# Designing a minibinder against a cyclophilin TM1367-like domain

The target is a cyclophilin TM1367-like domain-containing protein, possibly just one domain of it.

Target sequence: MKIRITAGTVSVEAELASTPCAGAVAGVLPVTTSPNEWGDEFYFEVPVHMPLDNTATREVKAGDIGYWPPGNAVAIFFGPTPLSTGQDPVPASEVNIIGRITSDPGSLRNARGAGSIRLEPET

The starting design is an 86-residue minibinder: GEGEPEIEMSEEDLREFAKPMLFLSRRARRYLRRLMLGEDEEEIEELEEELSEQERRYARQIAESFRRLSRREQRFILRLLEEEEQ

Here is the predicted structure of the unmutated complex.
């Protein structure tokens, strides 16, 4: 499923996977909320309650979109987090991989400090 | 940028580092705090029965990530977790 992510004035294109967790997140779109920041990661709570599944991993890359069960949160990775030792993001604990940014994830660095983030179906 | 291997994080950097811990439920934060202290096995066992297997899994992963901090850094984070319990 194609989606658009808009943080402040910055928009990126993404695609959600077809997993049950990704489908649950897709089912609550559109979402507009205030993002939390954790280094080069936006995250925010969604009304989705899903356990870790077979996509669960701590090995993520810039552009990955995860679901983090401890906070019922979507996490959008666009660069290093406070746990990172290099340029790759390191999540606090495992996330389900639910999608990926298909445009340039690095553009989200220009959206840090944004008061809002919106996820919506593109078509 | 000025990465000296033994410089401890500032309090501002520690608050940023600890944000995921503060996002957890009160019970999960209490469990995480006990894992970081390595004390009070009776309370740990009680919390393990109250928490789901997945909640215990996350808390253990987060606790592992914080073990590499200095004692001062760990004490600061433990105080943050206590303040959020009150």
């Amino acid at each position: 499923m194609k989606i658009r992510i808009t943080a402040g004035t910055v928009s990126v294109e993404a695609e959600l996977a077809s997993t049950p967790c990704a489908g649950a997140v897709a089912g609550v779109l559109p979402v507009t909320t205030s993002p939390n920041e954790w280094g080069d990661e936006f995250y925010f709570e969604v009304p989705v309650h899903m356990p870790l599944d077979n996509t669960a991993t701590r090995e993520v890359k810039a552009g990955d979109i995860g679901y983090w069960p401890p906070g019922n949160a979507v996490a959008i990775f666009f660069g290093p987090t406070p746990l990172s030792t290099g340029q790759d993001p390191v999540p606090a604990s495992e996330v389900n991989i639910i999608g990926r940014i298909t445009s340039d994830p690095g553009s989200l660095r220009n959206a840090r400090g944004a008061g809002s983030i919106r996820l919506e179906p593109e078509t | 940028g000025e990465g000296e291997p033994e410089i401890e994080m500032s309090e501002e950097d520690l608050r940023e580092f600890a944000k995921p811990m503060l996002f957890l439920s009160r019970r999960a934060r209490r469990y995480l705090r006990r894992l970081m202290l390595g004390e009070d096995e009776e309370e740990i066992e009680e919390l393990e029965e109250e928490l789901s297997e997945q909640e215990r899994r996350y808390a253990r992963q987060i606790a592992e990530s914080f073990r590499r901090l200095s004692r001062r850094e760990q004490r600061f984070i433990l105080r943050l977790l206590e303040e959020e319990e009150q």

The target's site combines aromatic strand residues (Trp38, Tyr43, Trp68), a helical turn (Pro69 to Gly71), nonpolar loop residues (Pro51, Leu52, Pro82, Leu83, Ala92) and the charged Arg58 and Glu94. The binder meets it with helices 1 and 4.

Every structure and binding outcome here is a computer prediction, not a measurement. Each mutant is built on, and compared with, the working design, the best one so far. Replacements are always in the binder.

## Lys19→Tyr

Lys19, in helix 1, only grazes target Glu37, Trp38 and Tyr43. What is the expected effect of Lys19→Tyr?

Result: Probably diminished binding. Tyr19 finds no steady partner. Binder Met9 gains contacts, but Glu16 loses its backbone hydrogen bond to target Trp38, and Phe17 leaves target Pro82 and Leu83. A rigid ring may fit here less easily than flexible lysine.

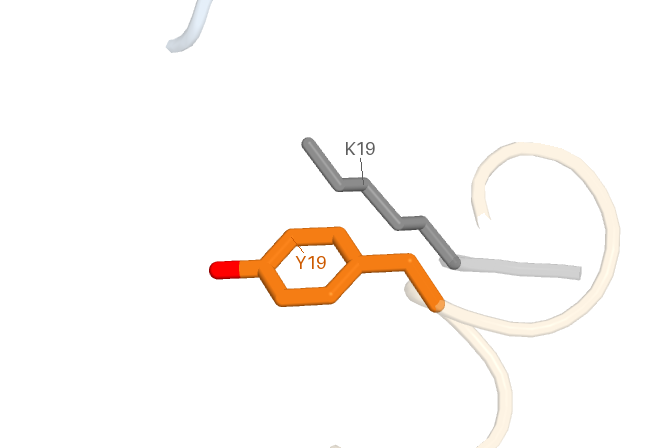
Lys19→Tyr, with the old binder laid onto the new pose, old side chain gray and new orange; target residues, blue in close-ups, are too distant to appear. Only one of the repeated predictions is pictured each time, with dashes for its possible hydrogen bonds; the text counts only contacts that most of the models share.

## Glu16→Val, Phe23→Tyr, Arg57→Gln, Ser65→Gln

Glu16 bonds through its backbone to target Trp38, and Phe23 rests on target Tyr43, Trp68 and Gly71. In helix 4, Arg57 forms a salt bridge with target Glu94, and Ser65 hydrogen-bonds to target Arg58. Where is this mutant predicted to stand against the working design?

Result: Far behind. No reliable binding arrangement emerges. Glutamine cannot keep the salt bridge, and tyrosine brings a hydroxyl to an aromatic patch, but neither can be blamed individually.

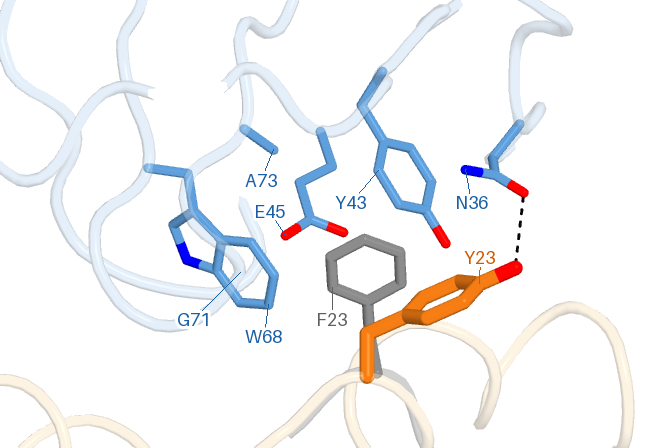
Phe23→Tyr with target Tyr43, Trp68 and Gly71.

## Phe23→Ala, Gln54→Tyr, Tyr58→Met, Ser65→Gly

Phe23 and Ser65 sit as before. In helix 4, Gln54 lies against target Pro51 and Leu52, hydrogen-bonding to the latter's backbone, and Tyr58 touches target Pro70. Is this mutant a predicted improvement?

Result: No, a large step backward. Its placement on the target is uncertain. Alanine removes a ring and glycine tends to destabilize helices; either could contribute.

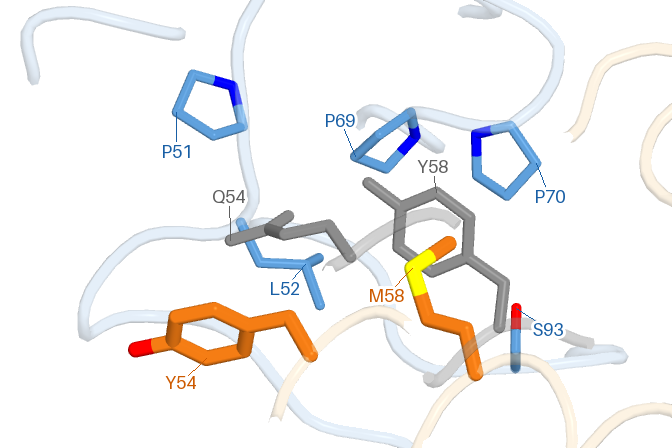
Tyr58→Met and Gln54→Tyr with target Pro51, Leu52 and Pro70.

## Glu16→Ser, Phe23→Arg, Arg57→Met, Arg68→Ile

Glu16, Phe23 and Arg57 have their original partners, and binder Arg68, in helix 4, hydrogen-bonds to the backbone of target Leu83. Could these replacements cost the binder some grip?

Result: Yes, the predicted grip loosens greatly, leaving no trustworthy complex. Possibly it suffers from a charge on the aromatic patch and the removal of both arginines' polar bonds.

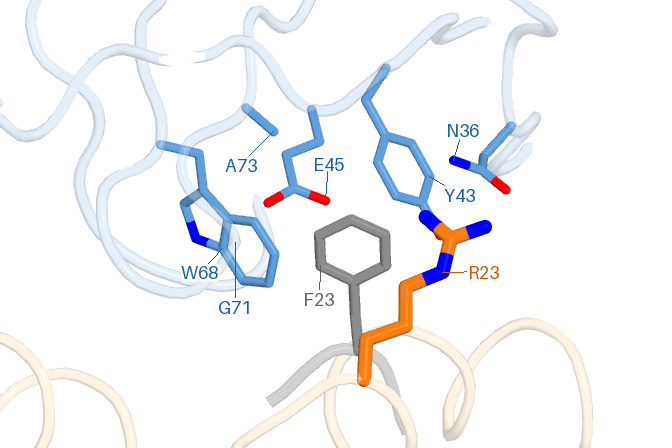
Phe23→Arg, laid onto the earlier pose, with target Tyr43, Trp68 and Gly71.

## Ile62→Met

Ile62, in helix 4, just brushes target Ala92 and Ser93. Up, down or flat: where does predicted binding go with Ile62→Met?

Result: Up. Met62 also reaches target Trp68, lightly, and binder Tyr58 gains target Ser93, although Ser65 loses its hydrogen bond. A longer, unbranched side chain probably fills this space better. Met62 enters the working design.

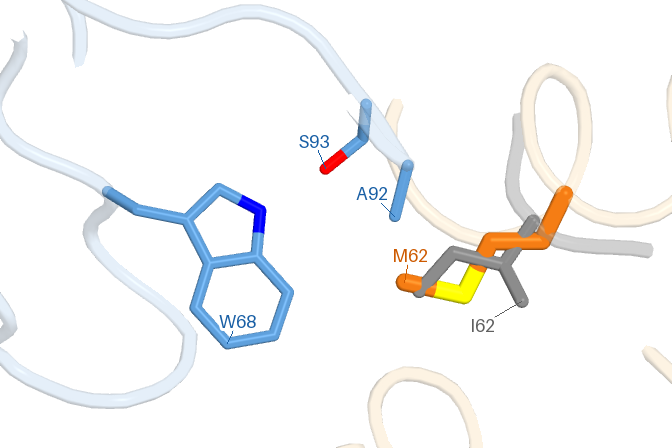
Ile62→Met with target Trp68, Ala92 and Ser93.

## Gln54→Glu

Gln54 touches target Pro51 and Leu52 and bonds to the Leu52 backbone. True or false: Gln54→Glu weakens predicted binding?

Result: False; it barely shifts. Glutamate, nearly the same shape, keeps those contacts, suggesting that charge matters little here. Gln54 stays.

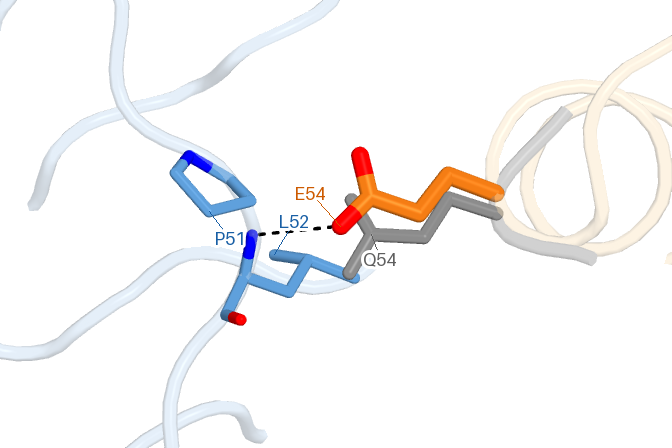
Gln54→Glu with target Pro51 and Leu52.

## Glu16→Gln

Glu16 now leans on target Trp38 as well as bonding to it. What should we expect of Glu16→Gln?

Result: Probably unchanged binding. Gln16 stops leaning on the tryptophan but keeps the hydrogen bond, presumably because the binder's backbone makes it. Glu16 stays.

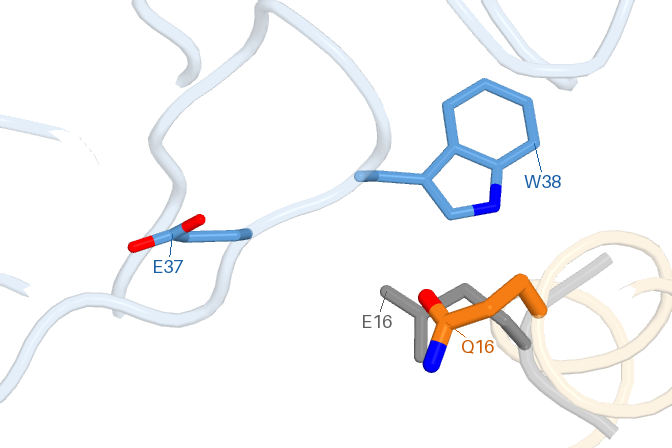
Glu16→Gln with target Glu37 and Trp38.

## Gln54→Glu, Tyr58→Phe

Gln54 holds target Pro51 and Leu52, while Tyr58 lies across target Leu52, Pro69, Pro70 and Ser93. Where does this mutant stand in the predictions?

Result: Far behind the working design. Phe58 trades target Leu52 and Pro69 for Trp68 and Ala92, Glu54 adds target Pro69 and Pro70, and Phe23 loses target Trp68 and Pro70. Since Gln54→Glu alone was neutral, suspicion falls on Phe58, which may displace Phe23.

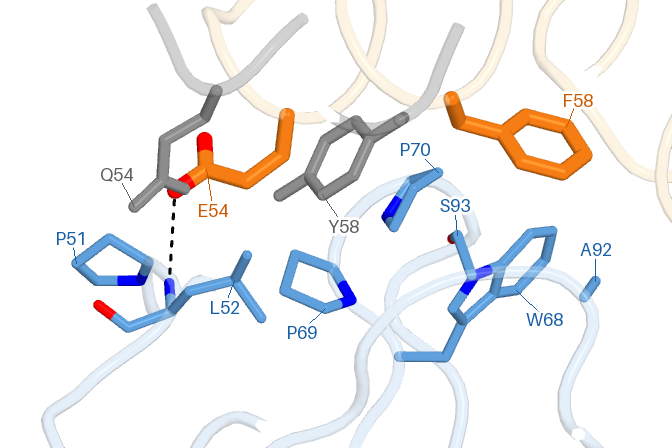
Tyr58→Phe and Gln54→Glu with target Leu52, Trp68, Pro70 and Ala92.

## Phe17→Tyr, Phe23→Tyr, Arg57→Leu, Gln61→Arg

Phe17 touches target Leu83, and Phe23 covers the aromatic patch. Arg57 and Gln61, in helix 4, both bond to target Glu94. Is this mutant predicted to improve on the working design?

Result: No, it is a major setback, with no dependable docking. Disturbing both partners of target Glu94 is one possible cause; the added hydroxyls are another.

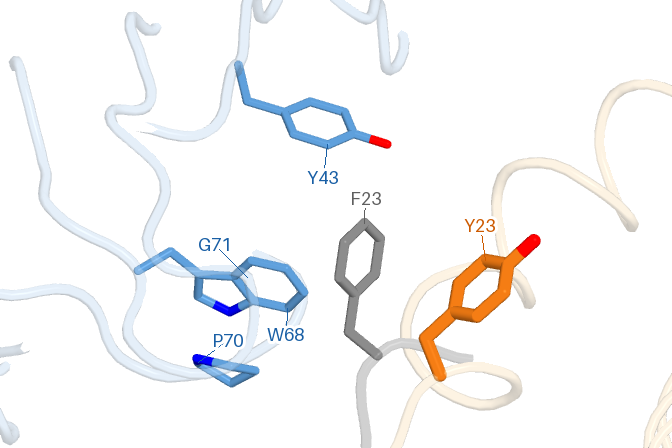
Phe23→Tyr, laid onto the earlier pose, with target Tyr43, Trp68, Pro70 and Gly71.

## Gln54→Glu, Ser65→Val

Gln54 sits at target Pro51 and Leu52, and Ser65 touches target Leu83. Could this pair loosen the grip?

Result: No, the predicted grip tightens. Glu54 adds target Pro69 and Pro70, Lys19 engages target Glu37 and Trp38, and Phe23 exchanges target Trp68 and Pro70 for Phe44. Gln54→Glu alone was neutral, so valine probably matters, yet it makes no steady contact, leaving the gain unexplained. Both replacements are carried forward.

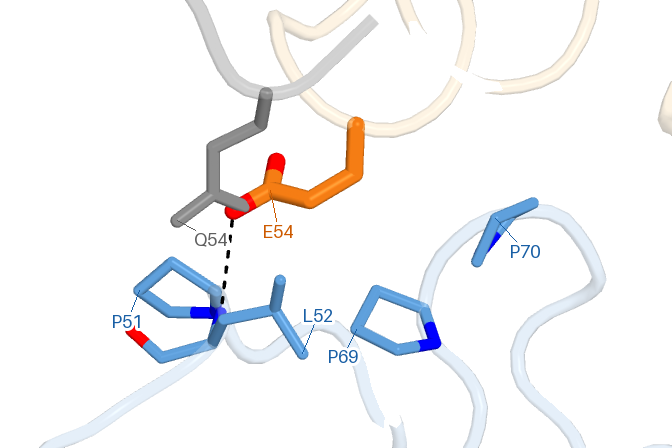
Gln54→Glu with target Pro51, Leu52, Pro69 and Pro70.

## Glu16→Gln, Glu84→Ala

Glu16 makes its backbone bond to target Trp38; Glu84, in helix 5, has no lasting target contact. Is predicted binding up, down or flat?

Result: Sharply down. The binder shifts: Gln16 bonds to target Tyr43, while Lys19 and Pro20 lose target Trp38. Ala84 remains off the interface and Glu16→Gln was harmless earlier, so the cause is unclear.

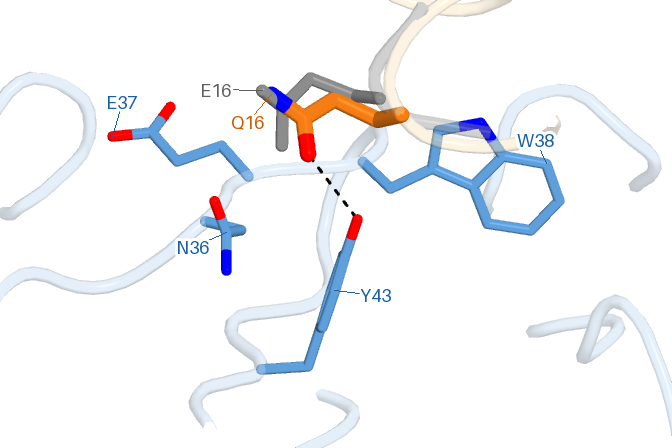
Glu16→Gln, with the old binder laid onto the new pose, near target Trp38 and Tyr43.

## Lys19→Phe

Lys19 now hydrogen-bonds to the backbone of target Glu37 and rests against target Trp38. True or false: Lys19→Phe makes a weaker predicted binder?

Result: True, much weaker. Phe19 touches target Asn36 instead, and binder Pro20 and Phe23 shed contacts. Its side chain cannot hydrogen-bond and, as with tyrosine, a ring seems to unsettle helix 1.

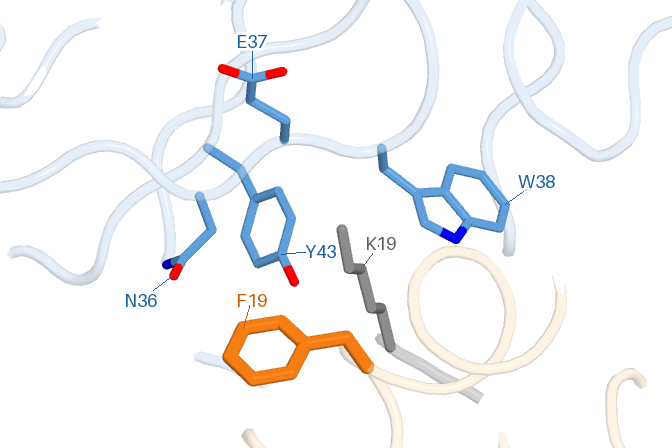
Lys19→Phe with target Asn36, Glu37 and Trp38.

## Glu16→Arg, Phe17→Met

Glu16 bonds to target Trp38, which Phe17 only skims. What binding outcome is expected?

Result: Probably much diminished binding. Arg16 touches target Pro82 and loses the backbone bond, Met17 has no steady partner, and Arg57's salt bridge with target Glu94 breaks. The disturbance apparently spreads to helix 4, though either replacement could start it.

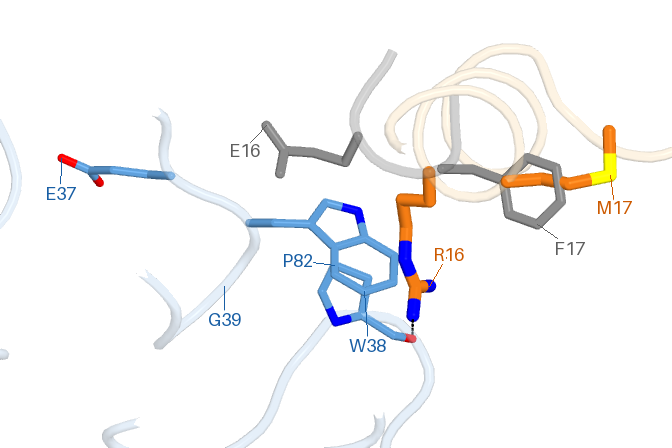
Glu16→Arg and Phe17→Met with target Trp38 and Pro82.

## Glu16→Arg, Phe23→Ile, Glu54→Asp, Gln61→Glu

Glu16 holds target Trp38, Phe23 spans target Tyr43, Phe44 and Gly71, Glu54 bonds to target Leu52, and Gln61 brushes target Arg58, Ala92 and Ser93. Where do the predictions place this mutant?

Result: Far behind, with no convincing bound arrangement. Isoleucine lacks a flat ring and aspartate shortens the reach toward target Leu52, but their effects cannot be separated from the others.

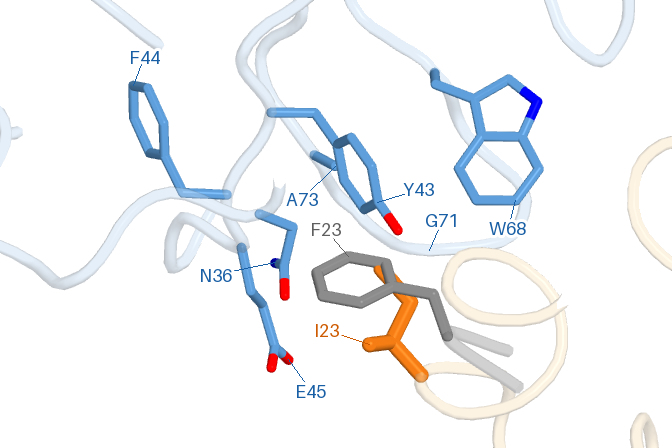
Phe23→Ile with target Tyr43, Phe44, Trp68 and Gly71.

## Glu16→Gln, Pro20→Arg

Glu16 bonds to target Trp38, and Pro20, in helix 1, nestles against target Trp38, Trp68 and Ala92. Is this a predicted improvement?

Result: No, a large step backward. The binder moves, and Gln16 bonds to target Tyr43. Arg20 lies among the target's aromatics and forms a salt bridge with target Glu41, but Lys19 loses its hold and Phe23 leaves target Tyr43. Housing a charge there may be costly, although Gln16 could share the blame.

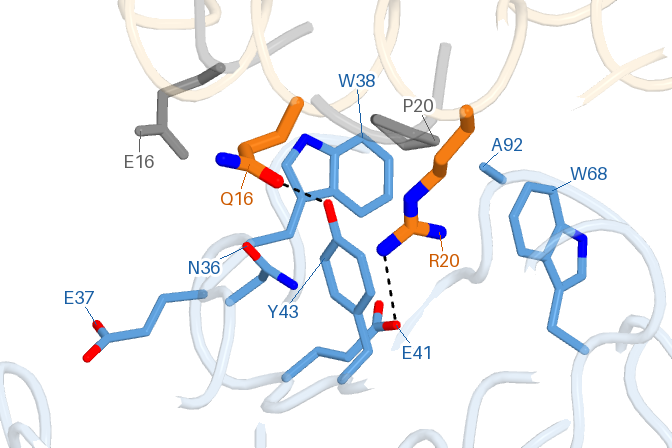
Pro20→Arg and Glu16→Gln with target Trp38, Glu41, Tyr43 and Trp68.

## Glu16→Gln, Pro20→Met, Tyr58→Thr, Val65→Ala

Glu16 and Pro20 sit at target Trp38, Tyr58 covers target Trp68, Pro70, Ala92 and Ser93, and Val65 has no steady partner. Could these replacements cost some grip?

Result: No, the predicted grip tightens. The binder shifts, with Met20 against target Trp38, Tyr43 and Trp68, and Gln16 bonding to target Tyr43. Binder Asp13 takes over the backbone bond to target Trp38, Met9 and Ala65 reach target Leu83, and Thr58 makes only glancing contact. Uncharged methionine plausibly suits the aromatics better than arginine, but no replacement earns sole credit. All four are kept.

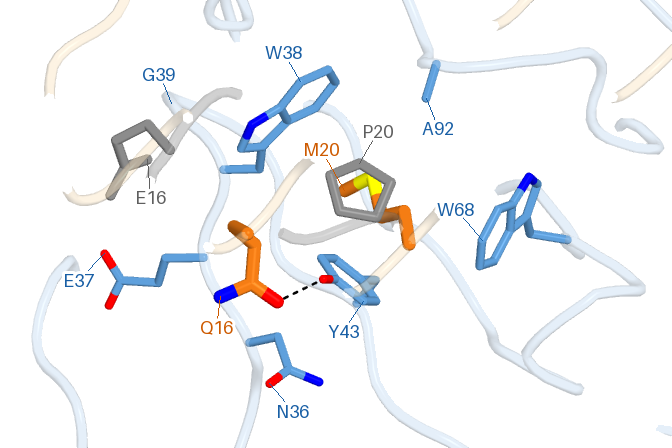
Pro20→Met and Glu16→Gln with target Trp38, Tyr43 and Trp68.

## The final design

That last mutant is the best overall, with a confidently modelled interface and far better predicted binding than the start. It carries Gln16, Met20, Glu54, Thr58, Met62 and Ala65.

Final sequence: GEGEPEIEMSEEDLRQFAKMMLFLSRRARRYLRRLMLGEDEEEIEELEEELSEEERRTARQMAEAFRRLSRREQRFILRLLEEEEQ

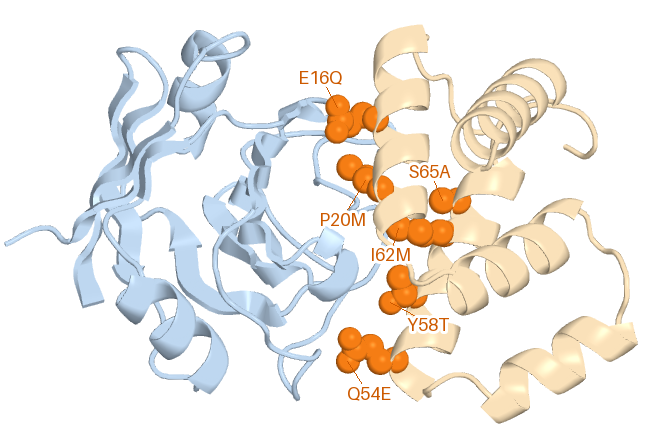
The final complex, target pale blue and binder pale orange, with side chains that differ from the start as orange spheres.

## What this target wants

The predictions favor nonpolar cover for target Trp38, Tyr43 and Trp68, supplied by binder Phe17, Met20, Phe23 and Met62, with a backbone hydrogen bond to target Trp38 and Gln16 bonding to target Tyr43. Binder Ile7, Met9 and Ala65 provide a nonpolar surface for target Leu83.

Along helix 4, they favor polar partners: glutamate or glutamine at 54 for the target's Leu52 backbone, Arg57 and Gln61 for target Glu94, Glu64 for target Arg58, and Arg68 for the target's Leu83 backbone.

They disfavor aromatic rings at binder position 19 and, less certainly, phenylalanine at 58 and arginine at 16 or 20. Keeping Phe23 looks prudent: every mutant replacing it lost a reliable placement, though always alongside other replacements.